The target is a glyoxalase from Methylobacterium sp. Leaf86.

Target sequence: MNGDVGSTGGAILDHIEFAVADAERSRRFYEGALGSLGISVVIRLGPERSRTGGTRYGMGQDGYPRIWFHDGEAPGTPIHLALATSKRDIVNAFHRAALAAGGIDNGAPGIREQYHPSYYAAFVRDPDGNNIEVVCQVSN

Starting binder sequence: MEEKEFDTLKDSYSYILDLFEDGERIENIEFELRPDGTIIVSIFYDDADGDYMLRRHEIVKRNGKFVLKLLGIENLDNQ

This is the structural model for those sequences.
């Protein structure tokens, strides 16, 4: 029972990082949007210290930065990032908070039956057009 | 030396960044989370003389505090 390799938490992503047009604008969005997931800014490298003269932010749960973004470099093609949670209420809170933080609605919280019956997700575009999803896949 | 204690990881990171001098420029910061919860912070930077350097710290949770220790400073141009 214990030691199921697929369920023992071997997540392959340690962190991600992407370029944004304006790091302070993105910080305001992500701090607003991701609070229900317990994700907050834990480190900032400002333009006064960075080699590029841009600003770099690291965000995470529990103080370990896993989501990074920076400016001073042209943004790439928009990405789709899906963040997992075990509670549908966190999906709902994400959607409300992300819209309040200035995101663009890209899919209200709800079941996506075409994926599977327990796929409960919401989608919001960030200021650079990245599609940010929060998904709960736990059976009720 | 030279262990420092902090109430939060965020404060420990801010302390590390404040150690850098005006002529130094950070190129990259890498984090490692070890299985026992120890965090290694590796900072790659140009020092004031233009040498490419690596400063490395460890952070361990102990008695409800985060304890920061300098592991070393290496000149990567001499390798």
């Amino acid at each position: 029972m214990n030691g199921d390799v697929g369920s023992t938490g071997g997540a392959i992503l340690d962190h991600i990082e992407f370029a944004v047009a304006d790091a302070e604008r993105s910080r305001r969005f992500y701090e607003g949007a991701l609070g229900s997931l317990g994700i907050s800014v834990v480190i900032r490298l400002g333009p006064e210290r960075s080699r590029t003269g841009g600003t770099r932010y690291g965000m995470g749960q529990d103080g370990y930065p896993r989501i990074w973004f920076h400016d001073g470099e042209a943004p790439g093609t928009p990405i789709h990032l899906a963040l997992a949670t075990s509670k549908r209420d966190i999906v709902n809170a994400f959607h409300r908070a992300a819209l309040a933080a200035g995101g663009i609605d890209n899919g209200a919280p709800g079941i996506r039956e075409q994926y599977h019956p327990s796929y409960y997700a919401a989608f919001v575009r960030d200021p650079d057009g990245n599609n940010i999803e929060v998904v709960c896949q736990v059976s009720n | 030396m030279e262990e420092k204690e902090f109430d939060t990881l965020k404060d420990s990171y801010s302390y590390i960044l404040d150690l850098f001098e005006d002529g130094e420029r950070i190129e990259n910061i890498e984090f490692e989370l070890r299985p026992d919860g120890t965090i290694i912070v590796s900072i790659f930077y140009d020092d004031a003389d233009g040498d490419y350097m690596l400063r490395r710290h460890e952070i361990v949770k102990r008695n409800g505090k985060f304890v920061l220790k300098l592991l070393g400073i290496e000149n990567l141009d001499n390798q």

All structures and outcomes here are computed rather than measured, with each change judged by how the predicted interface scores.

The first trial makes E24K and E32P, and scores far below the starting design, which remains the template. Both glutamates only graze the target, but the binder loses two backbone hydrogen bonds elsewhere, from Ile26 to the target's Arg49 and from Leu33 to its Tyr64. Proline has no amide hydrogen and restricts the backbone, so it may distort the binder's second strand, which makes both bonds.

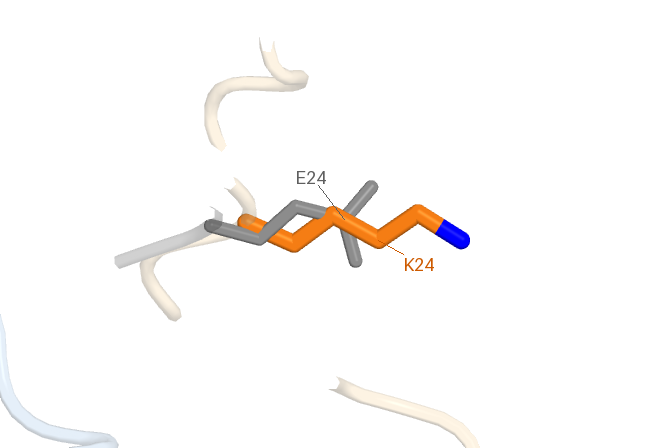
E24K, with no target residue near enough to draw; in close-ups, old side chains are gray, new ones orange and target residues blue. Only one of the repeated predictions is pictured each time, with dashes for its possible hydrogen bonds; the discussion ignores those that don't recur across predictions.

Y13I, F20H and F31Y come next, and the result is predicted to bind far worse. The template's Tyr13, on the first helix, lies against the target's Val42, Ile43 and Pro65. Its Phe20 meets the target's Arg49, and its Phe31 nestles among the target's Ile43, Tyr64, Pro65 and Trp68. With all three replaced, the binder has no reliable placement, and the blame cannot be divided.

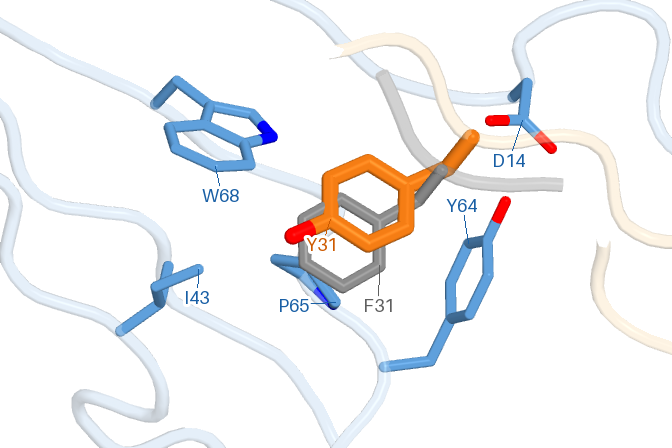
F31Y with the target's Asp14, Ile43, Tyr64, Pro65 and Trp68.

With E27Q and I29A, both on the second strand, the design is inferior by the score. Gln27 keeps little of the glutamate's contact with the target's Arg51, perhaps because it lacks the attracting charge. Ala29 gains a backbone hydrogen bond to the target's Arg56, but the binder's Ile26 loses its backbone bond to Arg49 and its packing on Leu45.

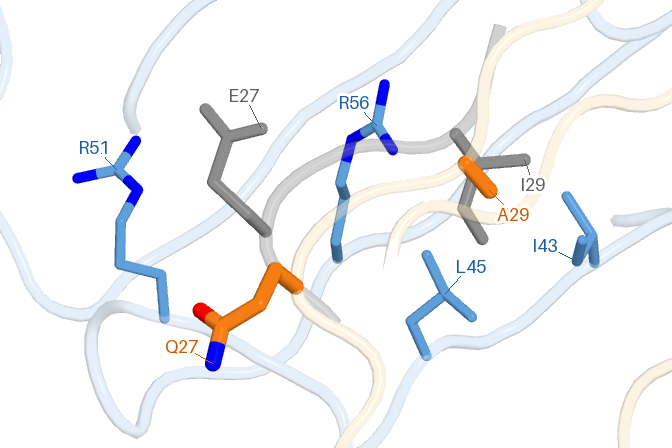
I29A and E27Q near the target's Ile43, Leu45, Arg51 and Arg56.

R25L together with L33K is predicted to bind better, and becomes the template. The binder's Arg25 sat close to the target's Arg49, positive beside positive. Leu25 instead packs against Arg49 and Arg51, whose long hydrocarbon stems suit a nonpolar neighbor. Lys33 still rests on the target's Tyr64, though without the backbone hydrogen bond. Relief of repulsion is a plausible explanation, but neither change is tested alone.

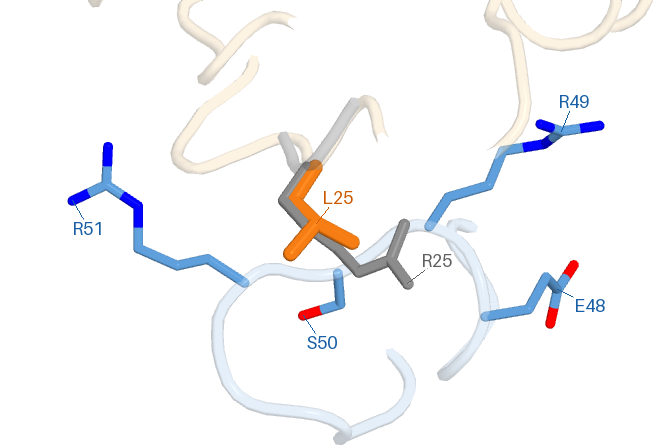
R25L beside the target's Glu48, Arg49, Ser50 and Arg51.

F31L and E32M leave the score about level, so the template stays. Leu31 gives up the target's Ile43 but retains Tyr64, Pro65 and Trp68, along with the backbone hydrogen bond to Tyr64. Met32, like the glutamate, hardly reaches the target. An aromatic ring appears unnecessary at position 31 when another sizable hydrophobic side chain takes its place.

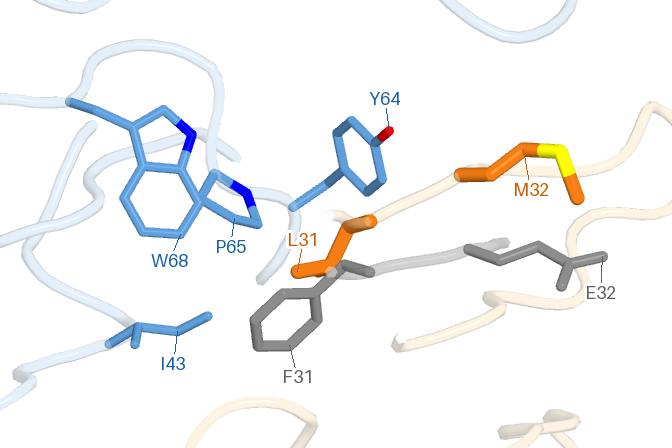
F31L and E32M with the target's Ile43, Tyr64, Pro65 and Trp68.

The pair Y13A and Y52I scores below the template. Tyr13 covered the target's Val42 and Ile43 and hydrogen-bonded to the backbone of Gly63, whereas alanine just brushes Ile43. The binder's Tyr52, on the fourth strand, had only a marginal contact with the target's Arg51 to lose, so the missing ring and hydroxyl at position 13 are the likelier cause.

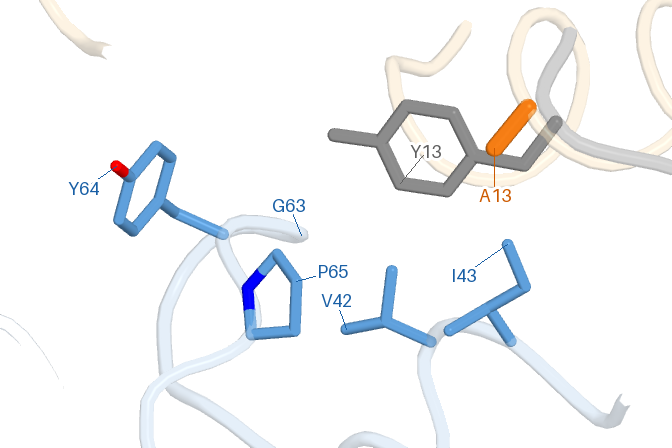
Y13A near the target's Val42, Ile43, Gly63, Tyr64 and Pro65.

A trial of D18E, F31S and Y52H is predicted to bind much worse. Positions 18 and 52 have little or no contact before or after. Ser31, however, keeps only the target's Tyr64 out of phenylalanine's four partners, and the binder's Tyr13 loses its hydrogen bond to Gly63. Serine is probably too small and polar to cover this hydrophobic patch.

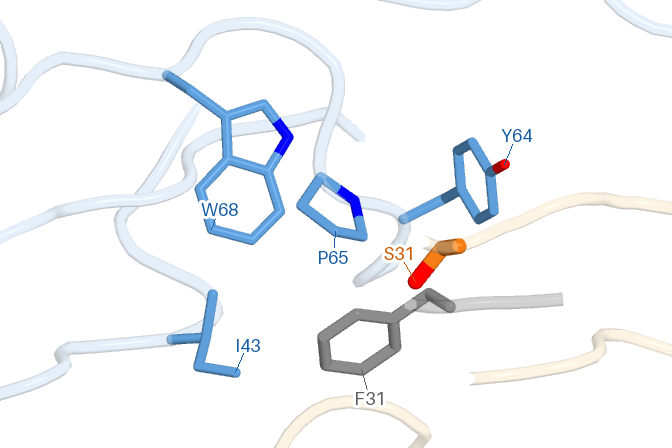
F31S with the target's Ile43, Tyr64, Pro65 and Trp68.

Combining E30K, E32P and K33L gives a design that is inferior by the score. Lys30 is as peripheral as the glutamate was, and Leu33 packs on the target's Tyr64 as the lysine did. Pro32 loses a faint contact with Tyr64, while the neighboring Phe31 comes away from the target's Ile43. Again, proline may be disturbing the strand.

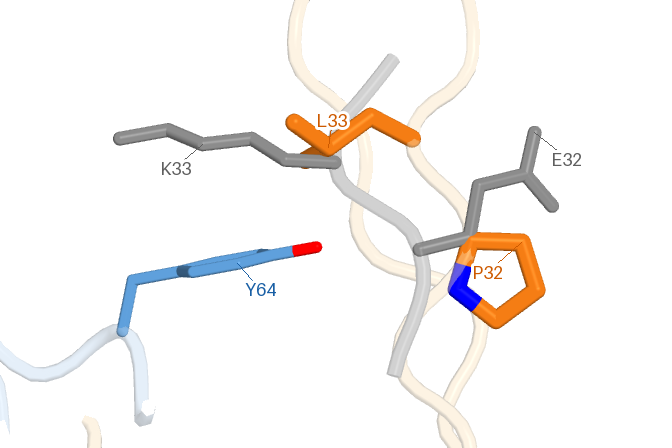
K33L and E32P beside the target's Tyr64.

L17A, I26M and D46E together score below the template. Ala17, on the helix, trades packing on the target's Ile43 for a backbone hydrogen bond to Arg49. Met26 still reaches the target's Leu45 but loses both backbone bonds, to Arg49 and Arg51. On the third strand, Glu46 fails to keep the aspartate's salt bridge to Arg51. The binder's Leu25 and Glu27 lose their packing too, so the hold on this arginine-rich stretch loosens broadly.

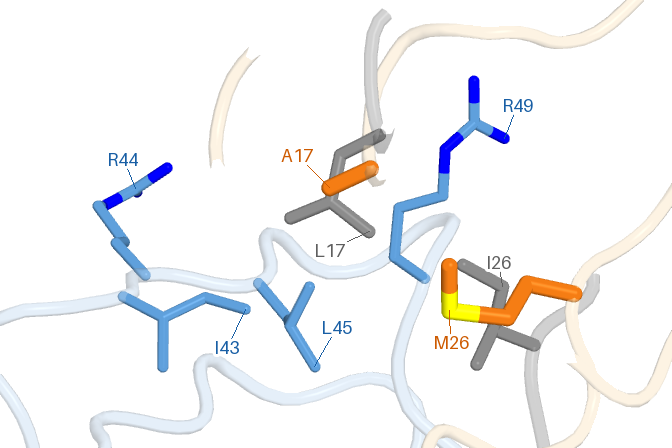
I26M and L17A near the target's Ile43, Arg44, Leu45 and Arg49.

With M1S, K10P and E27D, the design is superior by the score, and all three changes enter the template. Position 1 stays clear of the target, and Pro10 packs on the target's Val42 as the lysine did. Asp27 keeps its packing on the target's Arg51 and adds a salt bridge, so the shorter acid may place its charge better, though its share of the gain is not isolated. In this template, Glu32 and Lys33 both make backbone hydrogen bonds to the target's Tyr64.

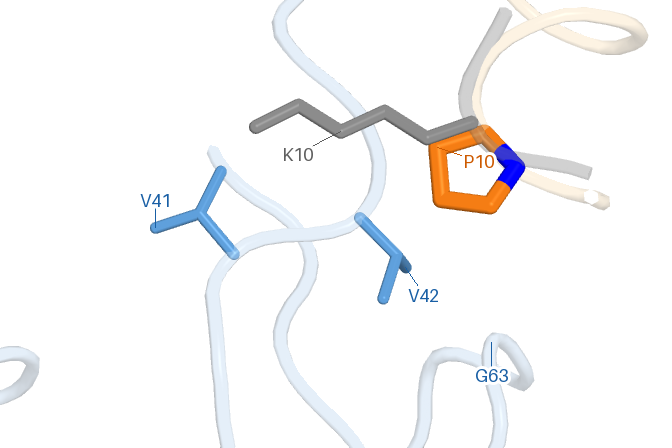
K10P near the target's Val41, Val42 and Gly63.

L9V plus I29A is predicted to bind worse. Val9, on the helix, still touches the target's Gly63, and position 29 has only glancing contacts either way. The losses lie elsewhere: the binder's Leu25 leaves Arg51, Ile26 leaves Leu45, and Lys33 drops its bond to Tyr64. Both designs carrying Ala29 lose that Leu45 packing, hinting that Ile29 helps position the strand.

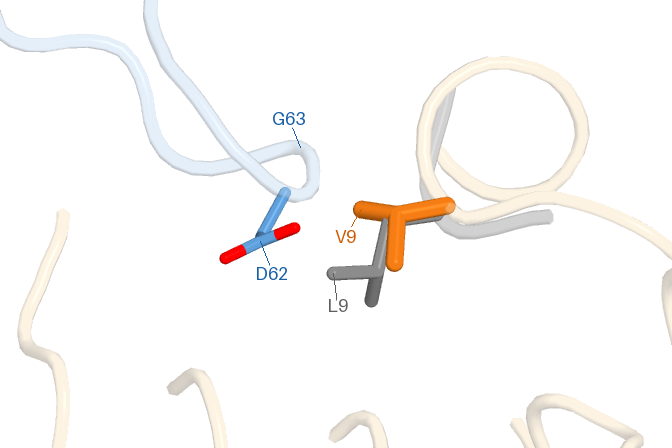
L9V beside the target's Asp62 and Gly63.

D11K and I26V make no real difference to the score and are not kept. Position 11 has no lasting target contact with either charge. Val26 preserves the packing on the target's Leu45 and both backbone bonds to Arg49 and Arg51. Valine, like isoleucine, branches at the beta carbon and favors strands, which may be why it holds the pairing that the Met26 design lost.

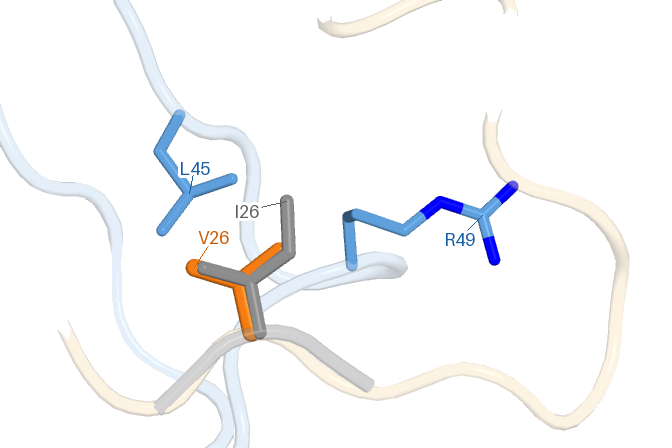
I26V with the target's Leu45 and Arg49.

The design with Y15S and I59V scores about the same as the template, which stands. Neither position, one on the helix and one on the fourth strand, engages the target before or after. The binder's Lys33 loses its backbone bond to the target's Tyr64 at no evident cost.

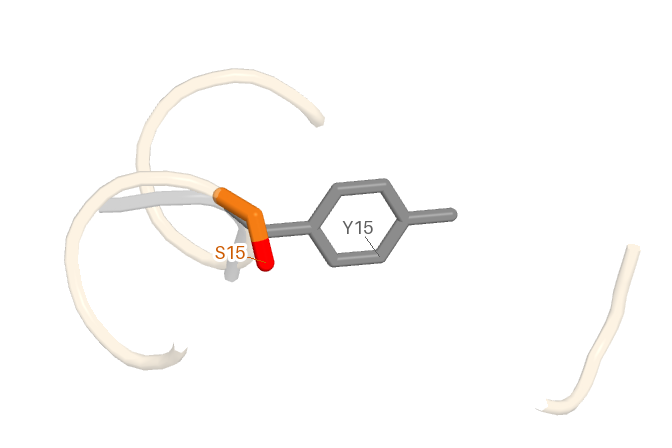
Y15S, with no target residue close enough to draw.

I26V returns alongside I43V and E74R, and predicted binding is essentially unchanged, as is the template. Val26 again keeps its backbone bonds and its contact with the target's Leu45. The binder's positions 43 and 74, on the third and fifth strands, stay out of the interface.

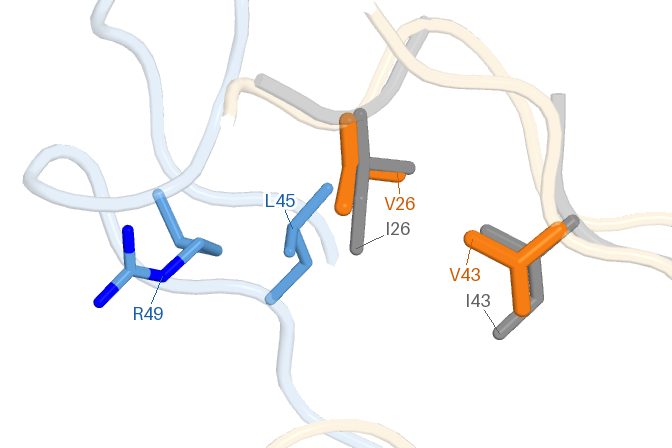
I26V and I43V, shown with the target's Leu45 and Arg49.

L9F and L25Y yield a design predicted to bind worse. Phe9 meets the target's Gly63 just as leucine did, so the extra bulk finds no new partner. Tyr25 keeps the target's Arg51 but loses Arg49, and the binder's Lys33 loses its bond to Tyr64. A rigid ring may fit against the two arginines less well than leucine does.

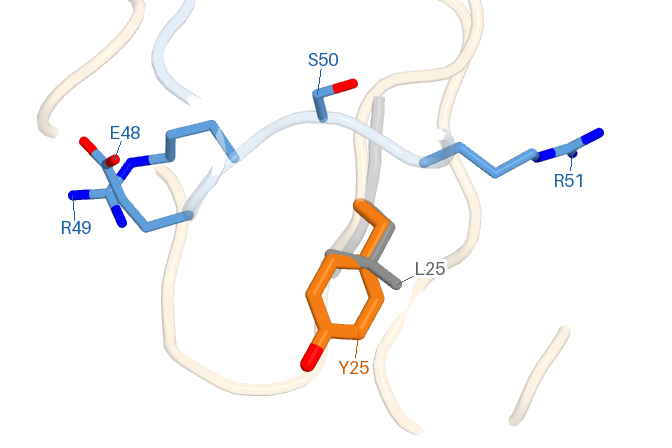
L25Y beside the target's Glu48, Arg49, Ser50 and Arg51.

E32P and K33L, now without a change at position 30, score below the template. Both positions lose their backbone hydrogen bonds to the target's Tyr64, and the binder's Phe31 again leaves the target's Ile43. Every design with Pro32 has fared worse, which points to the proline, although it never appears alone.

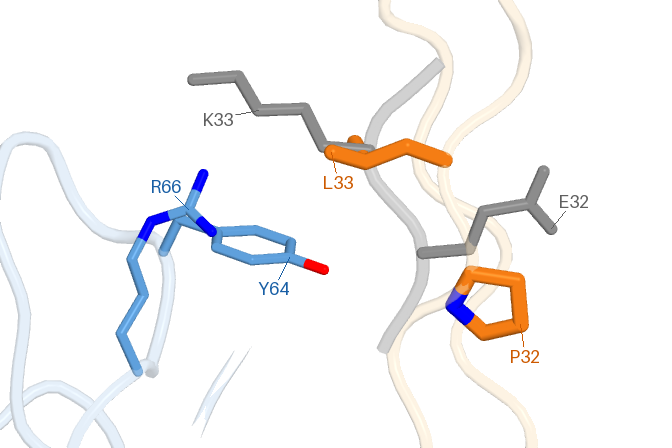
K33L and E32P near the target's Tyr64 and Arg66.

E32T with E58R is on a par with the template and is not carried forward. Thr32 loses the backbone bond and only skims the target's Tyr64, while position 58, on the fourth strand, stays away from the target. That bond therefore looks dispensable, suggesting that proline's trouble lies in the backbone shape it imposes.

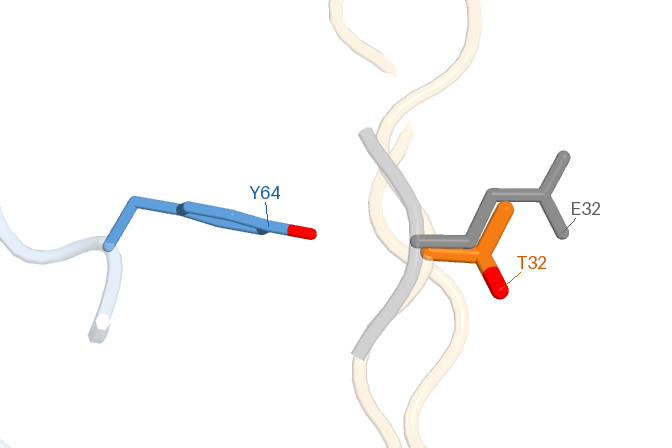
E32T beside the target's Tyr64.

L9S and F31R produce a design far inferior by the score. Ser9 exchanges packing on the target's Gly63 for a hydrogen bond to its backbone, while the binder's Tyr13 loses its own bond there. Arg31 still lies against the target's Tyr64, Pro65 and Trp68, but loses Ile43 and brings a positive charge close to Arg56. Since Leu31 lost Ile43 without a clear penalty, the charge is a likelier culprit than that missing contact.

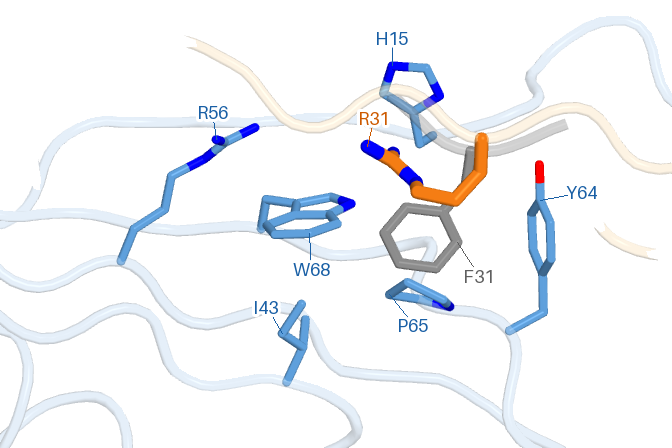
F31R among the target's His15, Ile43, Arg56, Tyr64, Pro65 and Trp68.

The best design overall carries M1S, K10P, R25L, E27D and L33K. It is predicted to bind better than the starting design, with a confidently modelled interface.

Final binder sequence: SEEKEFDTLPDSYSYILDLFEDGELIDNIEFEKRPDGTIIVSIFYDDADGDYMLRRHEIVKRNGKFVLKLLGIENLDNQ

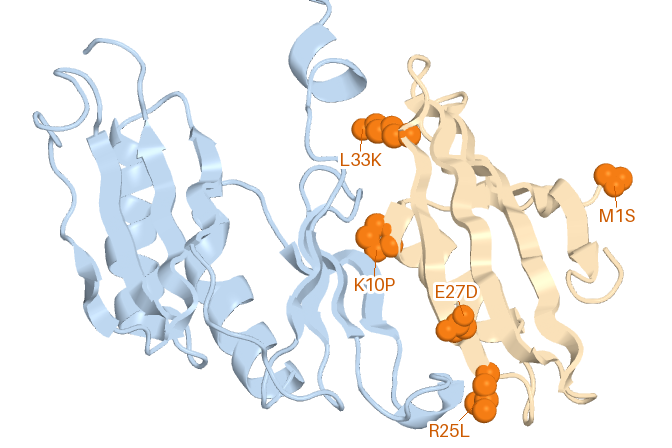
The final complex, with the target pale blue, the binder pale orange and side chains that differ from the start as orange spheres.

The predictions favor a binder that holds two parts of this target. On the hydrophobic patch of Val42, Ile43, Tyr64, Pro65 and Trp68, they favor phenylalanine or leucine at binder position 31 and a tyrosine at 13 that also hydrogen-bonds to the target's Gly63. The binder's Leu9, Pro10, Leu17, Lys33 and Ile39 pack around them.

Along the target's Leu45, Arg49 and Arg51, the preferred binder has leucine at 25, isoleucine or valine at 26 to support backbone pairing, and aspartates at 27 and 46 for salt bridges to Arg51.

Most of these preferences are inferred from changes made in groups. On that evidence, the things to avoid in the binder are positive charge next to the target's Arg49 or Arg56, small side chains at 13, 29 or 31, and proline at 32.